The target is a phosphopantetheine attachment site family protein from Yersinia pestis.

Target sequence: MEQLLCEQLQLLLNVVSIQSHDNFFALGGDSFIAIRLTSVLRRNYGVELPLWKIFSVQTIAQIALVMEPAHQSAGRIQFVEDSI

Starting antibody Fv, numbered sequentially along each chain: VH: QVQLQQSGPRLVRPSQTLSLTCAISGDSVSNTFAAWSWIRQSPSRGLEWLGRTHYLGRWRNDYAVSVKSRITVNPDTSRNQFTLQLNSVTPEDTALYYCARLGFSEYGGFEGLDYWGQGTLVTVSS VL: QSALTQPASVSGSPGQSITISCTGTSSDLGEDSEVSWYQQHPDKAPKVLLYEVSKRASGVSSRFSGSKSGNTASLTISGLQAEDQADYHCSSEKGRSGSVFGGGTKLTVL

Here is the predicted structure of the unmutated complex.
Amino acid sequence: MEQLLCEQLQLLLNVVSIQSHDNFFALGGDSFIAIRLTSVLRRNYGVELPLWKIFSVQTIAQIALVMEPAHQSAGRIQFVEDSI
Amino acid sequence: QVQLQQSGPRLVRPSQTLSLTCAISGDSVSNTFAAWSWIRQSPSRGLEWLGRTHYLGRWRNDYAVSVKSRITVNPDTSRNQFTLQLNSVTPEDTALYYCARLGFSEYGGFEGLDYWGQGTLVTVSS
Amino acid sequence: QSALTQPASVSGSPGQSITISCTGTSSDLGEDSEVSWYQQHPDKAPKVLLYEVSKRASGVSSRFSGSKSGNTASLTISGLQAEDQADYHCSSEKGRSGSVFGGGTKLTVL
């Protein structure tokens, strides 16, 4: 999950290299990048990433911990612990 | 019910600053799940996005390249409103100006420009 | 010069279905683009109909539907009614570059 996230963020942020301990917002991430990230992950990779969870963490590794399969979210809301 | 109410002058002289205000009710200008936009409409250019402001830990602004050197969008949390200032106007800035909210989906994506002000026709005439 | 191309006008009779196209570059309307559609009656502000290509905004009739294939998005209005006579605008959200719009389509209900 971290590797997928780093690869997508390199494309979205137009940066050469991203490490999992990097701060998403310090790299130039914002609400619009976060929205595009969630859309790409859901549509192309079947990964659910609620925006409010991105807004509550800072590093890419922390974002990866709050990701979940989109299929589980289709039938009911599944809560994932986001305090890491 | 979110509502956007615009105010400001309808006639501006060339080289002056166009200033418009958009007052918000039913939402907060600091809502992290929305961005607050200015859009204008003219017969020759249709709908044209000018810029916006949004809050996520801090205020952030994005502006259209065509007006980037002349535009400022300012939030005002105490009055729950946001403003447009467009400097050095010319007759080509004559248009119907709208404020609008860009909504965010909880699970990603944009909900479009879901609430609009009533519009202000601004004429720039020498 | 609109970033997105729409037909200038379309027409239909009550009860018919019509489709309005919206075409752009791959950067504007490609695979991951966020397409919205707006209805605008004369002397009124635009009103969002659809977002994320095909999702209806709150209170919008199921007669309005949307799709996208390649670099072309489509708005379909089924069961055409007199109150559907309006201008229709497509848009794509480009993040920090803002919204880009089509030139608009005037729908006439005959």

Every structure and binding outcome here is a computer prediction, not a measurement.

## Mutant 1: heavy 57 and 111

We begin with two substitutions, heavy glycine 57 to tyrosine in CDR-H2 and heavy glutamate 111 to aspartate in CDR-H3. The starting antibody cannot be placed reliably on the target, so the old contacts are unknown.

This mutant is predicted to bind better and becomes the current lead. Heavy Tyr57 rests against target Phe25 and hydrogen bonds to the backbone of target Phe55, while heavy Asp111 makes no consistent contact. The ring is the likelier contributor, though neither substitution is tested alone.

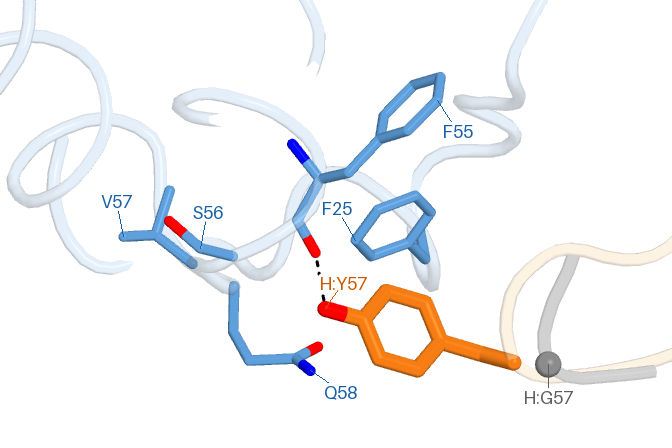
Heavy glycine 57 to tyrosine near target Phe25 and Phe55, with the old residue gray, the new orange and the target blue. Dashes in these pictures mark polar contacts in a single prediction; the description keeps to bonds found in a majority of the models.

## Mutant 2: heavy 54 and 60

In CDR-H2, we take heavy histidine 54 to alanine and heavy arginine 60 to glutamine. The histidine lies against target Ser31, and the arginine forms a salt bridge with target Asp30.

The pair is predicted to bind worse than the current lead, and no dependable pose emerges. Losing the ring, the charge pairing or both could be responsible.

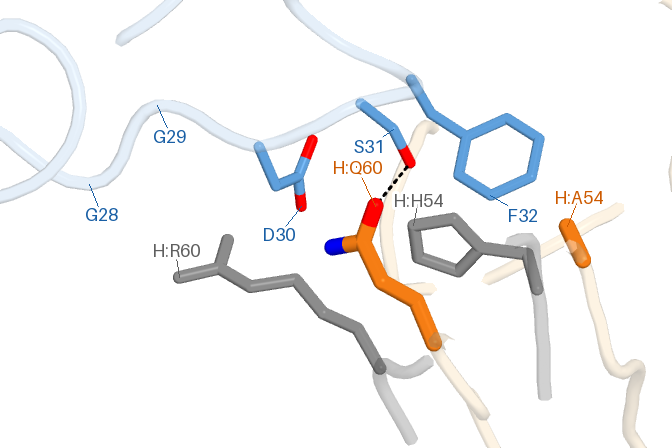
Heavy histidine 54 to alanine and arginine 60 to glutamine, beside target Asp30 and Ser31.

## Mutant 3: light 31

Over in CDR-L1, we change light glutamate 31 to aspartate. The glutamate only grazes target Arg43.

Predicted binding is about the same, so we keep the glutamate. The shorter acid has no lasting contact, and heavy Arg60 loses its packing against target Asp30. Neither contact seems to contribute much.

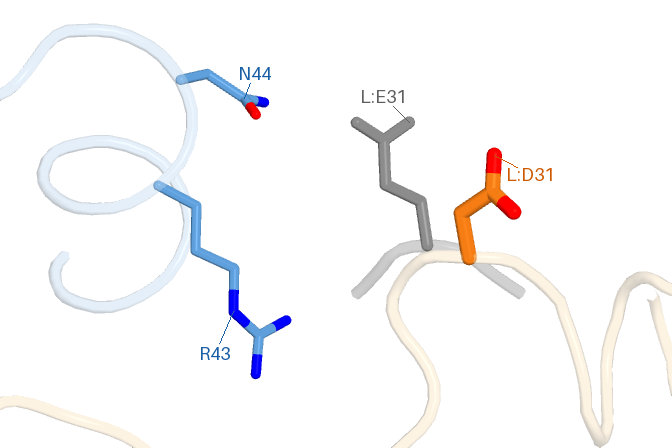
Light glutamate 31 to aspartate, near target Arg43 and Asn44.

## Mutant 4: heavy 57 and 60

Now consider heavy tyrosine 57 to leucine with heavy arginine 60 to threonine. Recall that the tyrosine meets target Phe25 and Phe55, and the arginine pairs with target Asp30.

We get a mutant predicted to bind worse. Heavy Leu57 just brushes target Phe25 and heavy Thr60 holds nothing steadily. A new hydrogen bond from light Glu34 to target Ser39 apparently cannot make up for the lost ring packing and salt bridge.

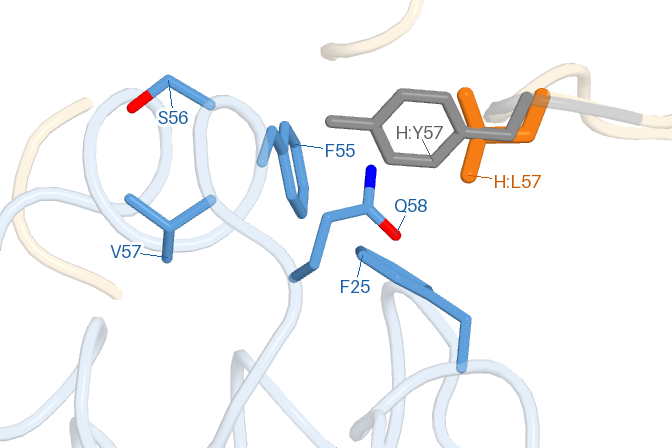
Heavy tyrosine 57 to leucine, near target Phe25 and Phe55.

## Mutant 5: heavy 107 and light 93

Here we have heavy tyrosine 107 to methionine in CDR-H3 and light glutamate 93 to methionine in CDR-L3. The tyrosine contacts target Glu48 and Pro50 and hydrogen bonds to target Asp82, while its backbone bonds to target Arg42. The glutamate skims target Phe32.

The binding prediction hardly moves, and neither substitution is kept. Heavy Met107 retains only the backbone bond and the proline contact, while light Met93 settles against target Phe32. Gains and losses may cancel, or both may be minor.

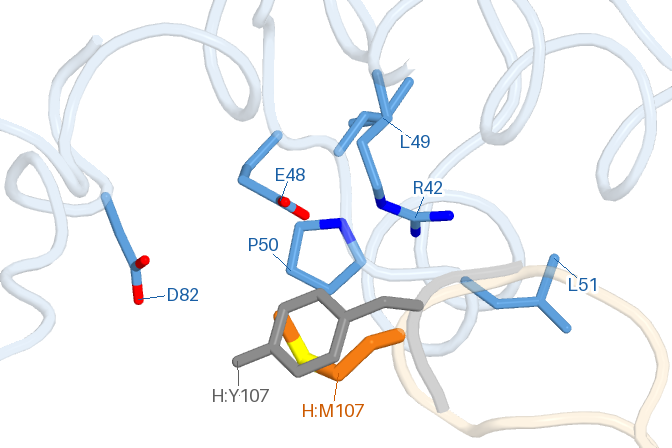
Heavy tyrosine 107 to methionine, among target Arg42, Glu48, Pro50 and Asp82.

## Mutant 6: heavy 32 and 105

Next come heavy threonine 32 to aspartate in CDR-H1 and heavy serine 105 to arginine in CDR-H3. The threonine lightly touches target Ser31 and Phe55, as the serine does target Leu51.

Compared with the current lead, this one is predicted to bind worse, and its placement is uncertain. Both substitutions bring a charge near hydrophobic target residues, where shedding water may be costly.

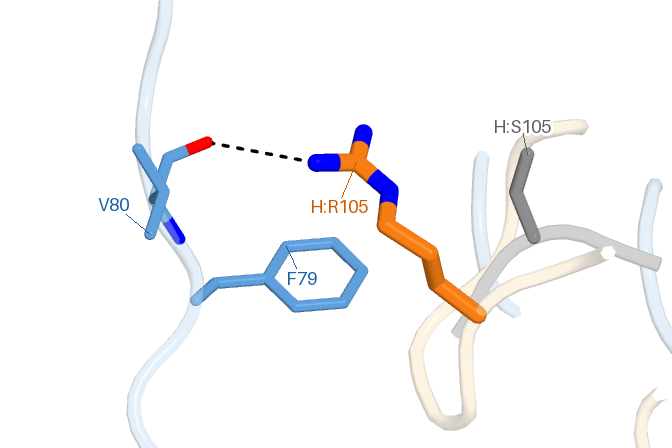
Heavy serine 105 to arginine, with target Phe79 and Val80.

## Mutant 7: light 95

What about light glycine 95 to aspartate? This CDR-L3 glycine makes only faint contact with target Phe32.

The mutant is predicted to bind about as well, and glycine stays. Light Asp95 gains a salt bridge to target Arg36, while heavy Arg60 loses its packing against target Asp30. The new charge pair may only repay the cost of displacing water.

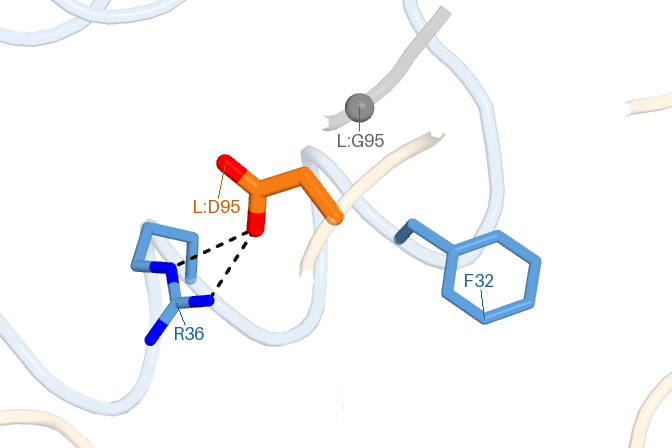
Light glycine 95 to aspartate, near target Phe32 and Arg36.

## Mutant 8: heavy 32 and light 96

We combine heavy threonine 32 to tryptophan with light arginine 96 to serine. The threonine sits at the fringe of target Ser31 and Phe55. The arginine, in CDR-L3, forms a salt bridge with target Asp30 and hydrogen bonds to the backbone of target Gly28.

Worse binding is predicted, with no trustworthy pose to inspect. Serine lacks arginine's reach and charge, and tryptophan may crowd its neighbours. Either could explain the result.

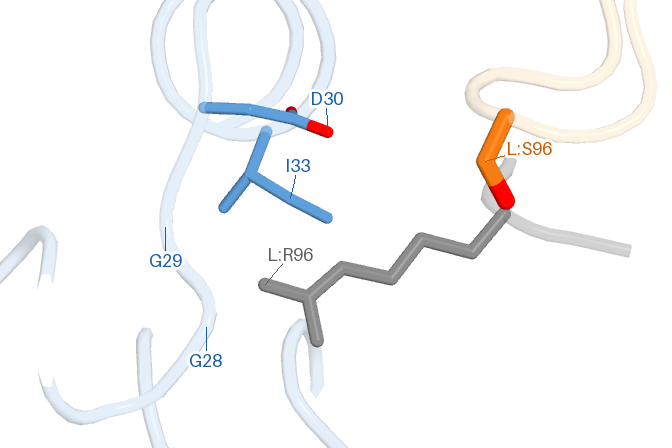
Light arginine 96 to serine, near target Gly28, Asp30 and Ile33.

## Mutant 9: heavy 56 and 102

This mutant takes heavy leucine 56 to alanine and heavy leucine 102 to serine. The first, in CDR-H2, nestles among target Phe25, Ser31 and Phe55. The second, in CDR-H3, leans on target Phe32.

It is predicted to bind worse, and its contacts cannot be read with confidence. Shrinking both leucines probably leaves the target's aromatic rings less well covered.

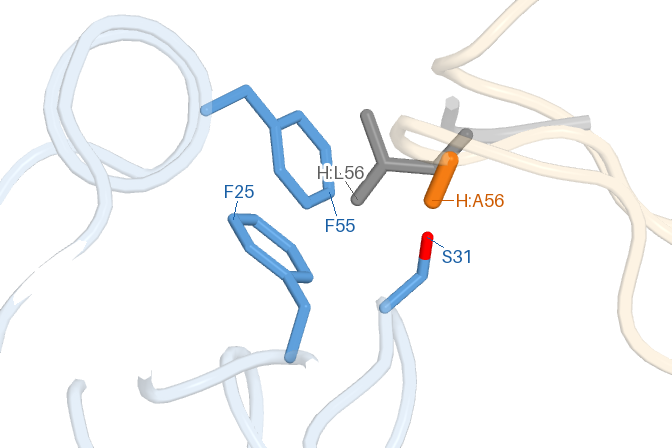
Heavy leucine 56 to alanine, beside target Phe25, Ser31 and Phe55.

## Mutant 10: heavy 110

Now we add one hydroxyl, taking heavy phenylalanine 110 to tyrosine. This CDR-H3 ring lies against Phe32 and Ile35 on a target helix.

The mutant is predicted to bind far better, and it becomes the current lead. Heavy Tyr110 keeps the same partners. Elsewhere, heavy Glu106 gains a backbone-to-backbone hydrogen bond with target Trp52, and heavy Leu102 eases off target Phe32. The hydroxyl may favor a better-fitting loop shape, but the tyrosine's own contacts do not explain so large a gain.

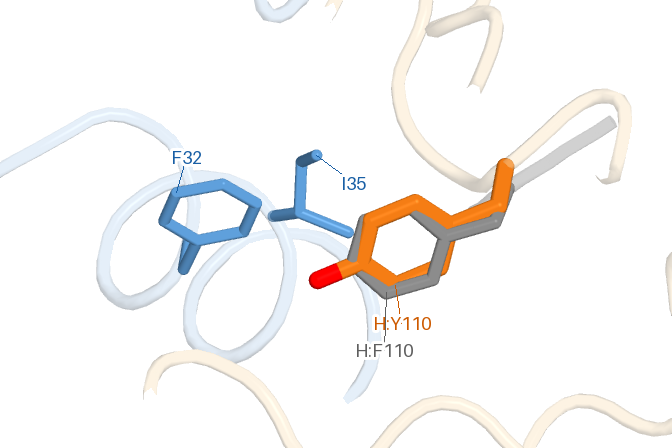
Heavy phenylalanine 110 to tyrosine, beside target Phe32 and Ile35.

## Mutant 11: heavy 54 and 57

Back in CDR-H2, we try heavy histidine 54 to isoleucine and heavy tyrosine 57 to isoleucine. The histidine now touches target Ser31 and Phe32, hydrogen bonding to the serine. The tyrosine still meets target Phe25 and the backbone of target Phe55.

This combination is predicted to bind far worse and finds no convincing pose. Isoleucine offers neither a flat ring nor a side-chain hydrogen bond, which may matter at either position.

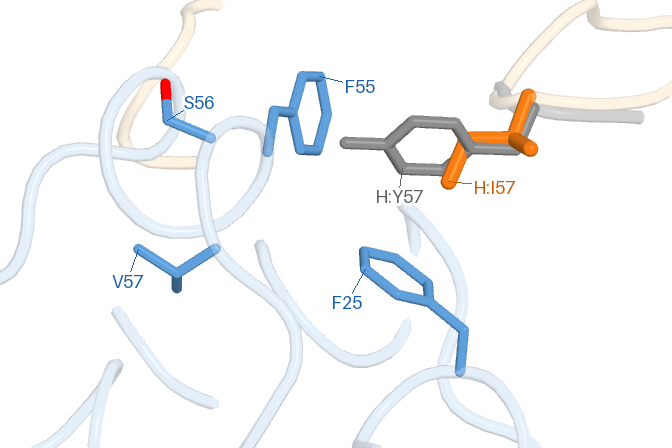
Heavy tyrosine 57 to isoleucine, overlaid on the earlier design's pose near target Phe25 and Phe55.

## Mutant 12: heavy 52

In the same loop, we change heavy arginine 52 to histidine. The arginine lies against target Phe32.

We see essentially no change in predicted binding, so arginine stays. Heavy His52 touches the same ring, and light Arg96 picks up a contact with target Ile33. Packing seems to matter more here than a full positive charge.

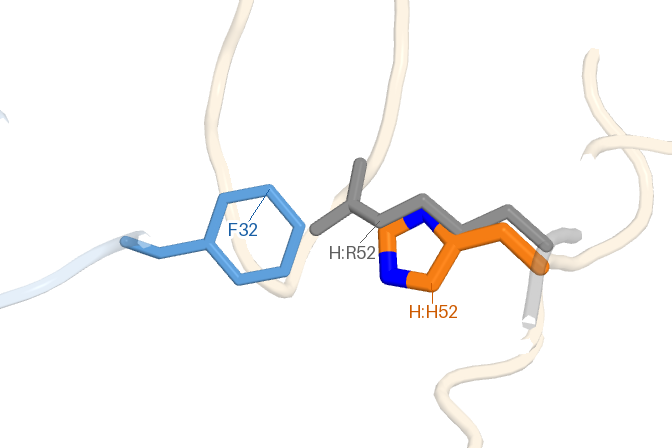
Heavy arginine 52 to histidine, beside target Phe32.

## Mutant 13: heavy 102 and 104

Within CDR-H3, we take heavy leucine 102 to arginine and heavy phenylalanine 104 to tyrosine. The leucine now only grazes target Phe32, while the phenylalanine sits among target Ser31, Phe32, Ile35 and Leu51.

The prediction is for far worse binding, without a reliable pose. This largely hydrophobic patch may accommodate the hydroxyl poorly, or the arginine may disturb the loop.

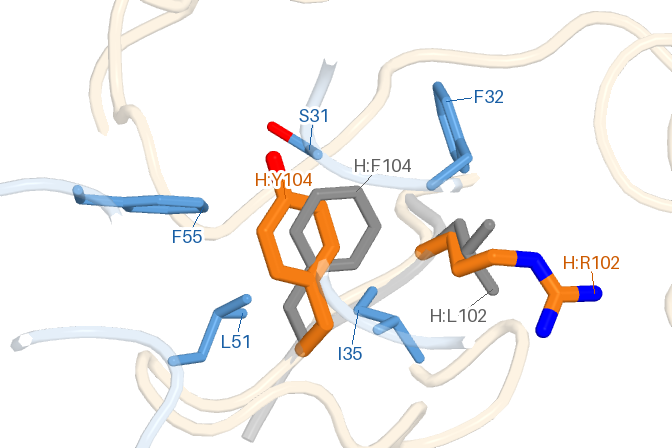
Heavy leucine 102 to arginine and phenylalanine 104 to tyrosine, overlaid on the earlier design's pose near target Phe32, Ile35 and Leu51.

## Mutant 14: heavy 56 and 58

Here the substitutions are heavy leucine 56 to valine and heavy arginine 58 to lysine, both in CDR-H2. The leucine contacts target Phe25 and Phe55, and the arginine has no regular partner.

This mutant is predicted to bind much like the current lead, which stays in place. Heavy Val56 reaches both rings, heavy Leu102 regains target Phe32, and light Arg96 meets target Ile33. Heavy Tyr57 loses its hydrogen bond to target Phe55, suggesting that this bond is dispensable.

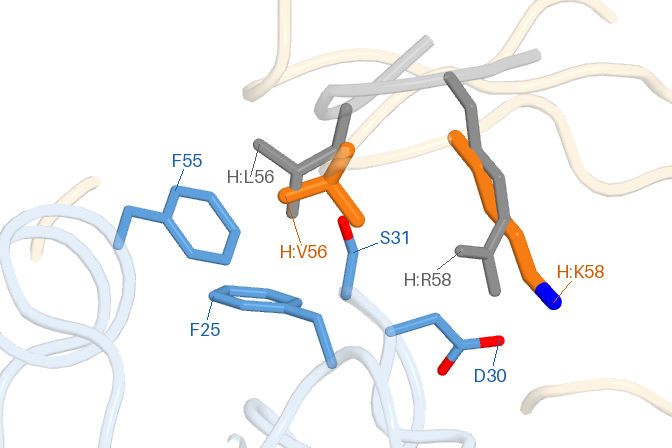
Heavy leucine 56 to valine and arginine 58 to lysine, near target Phe25 and Phe55.

## Mutant 15: heavy 104 and 109

We pair heavy phenylalanine 104 to leucine with heavy glycine 109 to serine. The phenylalanine covers target Ser31, Phe32, Ile35 and Leu51, and the glycine, also in CDR-H3, brushes target Ile35.

Together they give a mutant predicted to bind far worse, with its position on the target unresolved. Branched leucine may fit poorly, or the loop may need a backbone turn that glycine makes easily.

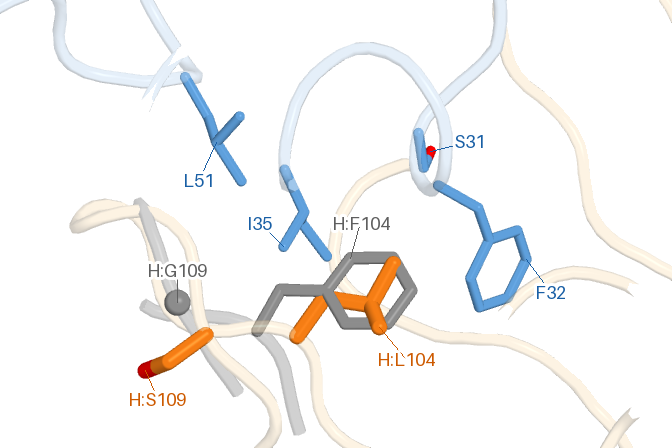
Heavy phenylalanine 104 to leucine and glycine 109 to serine, near target Phe32, Ile35 and Leu51.

## Mutant 16: heavy 56 and 104

Now heavy leucine 56 to valine comes with heavy phenylalanine 104 to methionine. The leucine touches target Phe25 and Phe55, and the phenylalanine spans target Ser31, Phe32, Ile35 and Leu51.

This mutant is predicted to bind better, and both substitutions are kept. Heavy Met104 gives up target Leu51 but holds the other partners, while heavy Val56 adds target Asp30. Heavy Arg58 gains a hydrogen bond to the backbone of target Phe25, light Arg96 reaches target Ile33, and heavy Tyr57 loses its bond to target Phe55.

Flexible, unbranched methionine may let the loops settle more snugly. Valine's earlier neutral showing points toward the methionine, but it came alongside another substitution, so we cannot firmly divide the credit.

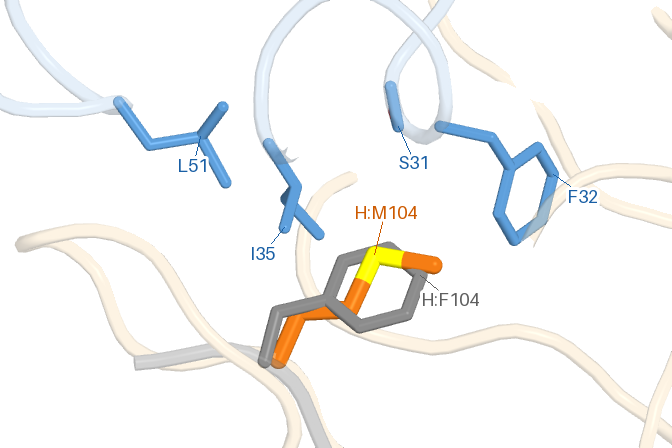
Heavy phenylalanine 104 to methionine, among target Ser31, Phe32, Ile35 and Leu51.

## What this target wants

Mutant 16 is the best overall, predicted to bind far better than the start, with moderate confidence in its modelled interface. It carries five heavy substitutions: leucine 56 to valine, glycine 57 to tyrosine, phenylalanine 104 to methionine, phenylalanine 110 to tyrosine and glutamate 111 to aspartate.

Its sequence: VH: QVQLQQSGPRLVRPSQTLSLTCAISGDSVSNTFAAWSWIRQSPSRGLEWLGRTHYVYRWRNDYAVSVKSRITVNPDTSRNQFTLQLNSVTPEDTALYYCARLGMSEYGGYDGLDYWGQGTLVTVSS VL: QSALTQPASVSGSPGQSITISCTGTSSDLGEDSEVSWYQQHPDKAPKVLLYEVSKRASGVSSRFSGSKSGNTASLTISGLQAEDQADYHCSSEKGRSGSVFGGGTKLTVL

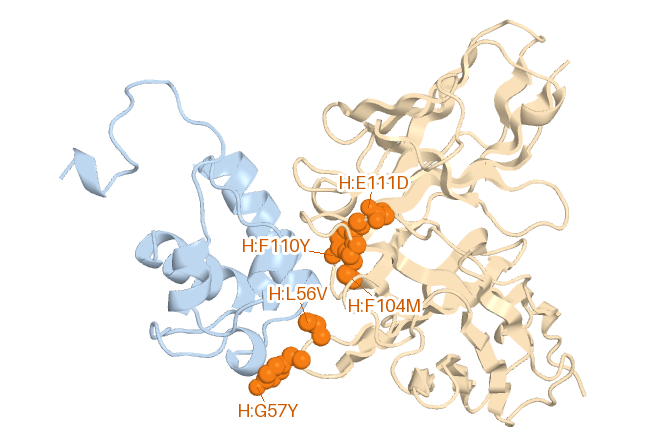
The whole complex, with the target pale blue, the antibody pale orange and side chains that differ from the start as orange spheres.

The predictions favor covering two hydrophobic patches. At target Phe32 and Ile35, they favor tyrosine at heavy 110, the clearest single gain, alongside flexible methionine at heavy 104. At target Phe25 and Phe55, they favor valine or leucine at heavy 56 and an aromatic ring at heavy 57.

Around these patches, the favored designs keep polar partners: heavy Arg60 and light Arg96 for target Asp30, heavy His54 for target Ser31, and backbone hydrogen bonds from heavy Glu106 and Tyr107. Heavy Phe33 also covers target Leu51, Trp52 and Phe55, and light Asp32 pairs with target Arg43, though neither antibody residue is varied here.

The substitutions at heavy 52 and 107 and light 31, 93 and 95 make little predicted difference. The warnings all come from paired substitutions, so each is tentative. The predictions disfavor removing the arginines facing target Asp30, replacing the rings at heavy 54 and 57, or shrinking heavy 56 to alanine. They also lean against charge or bulk at heavy 32 and 105, polar residues at heavy 102, leucine or tyrosine at heavy 104, and giving up glycine at heavy 109.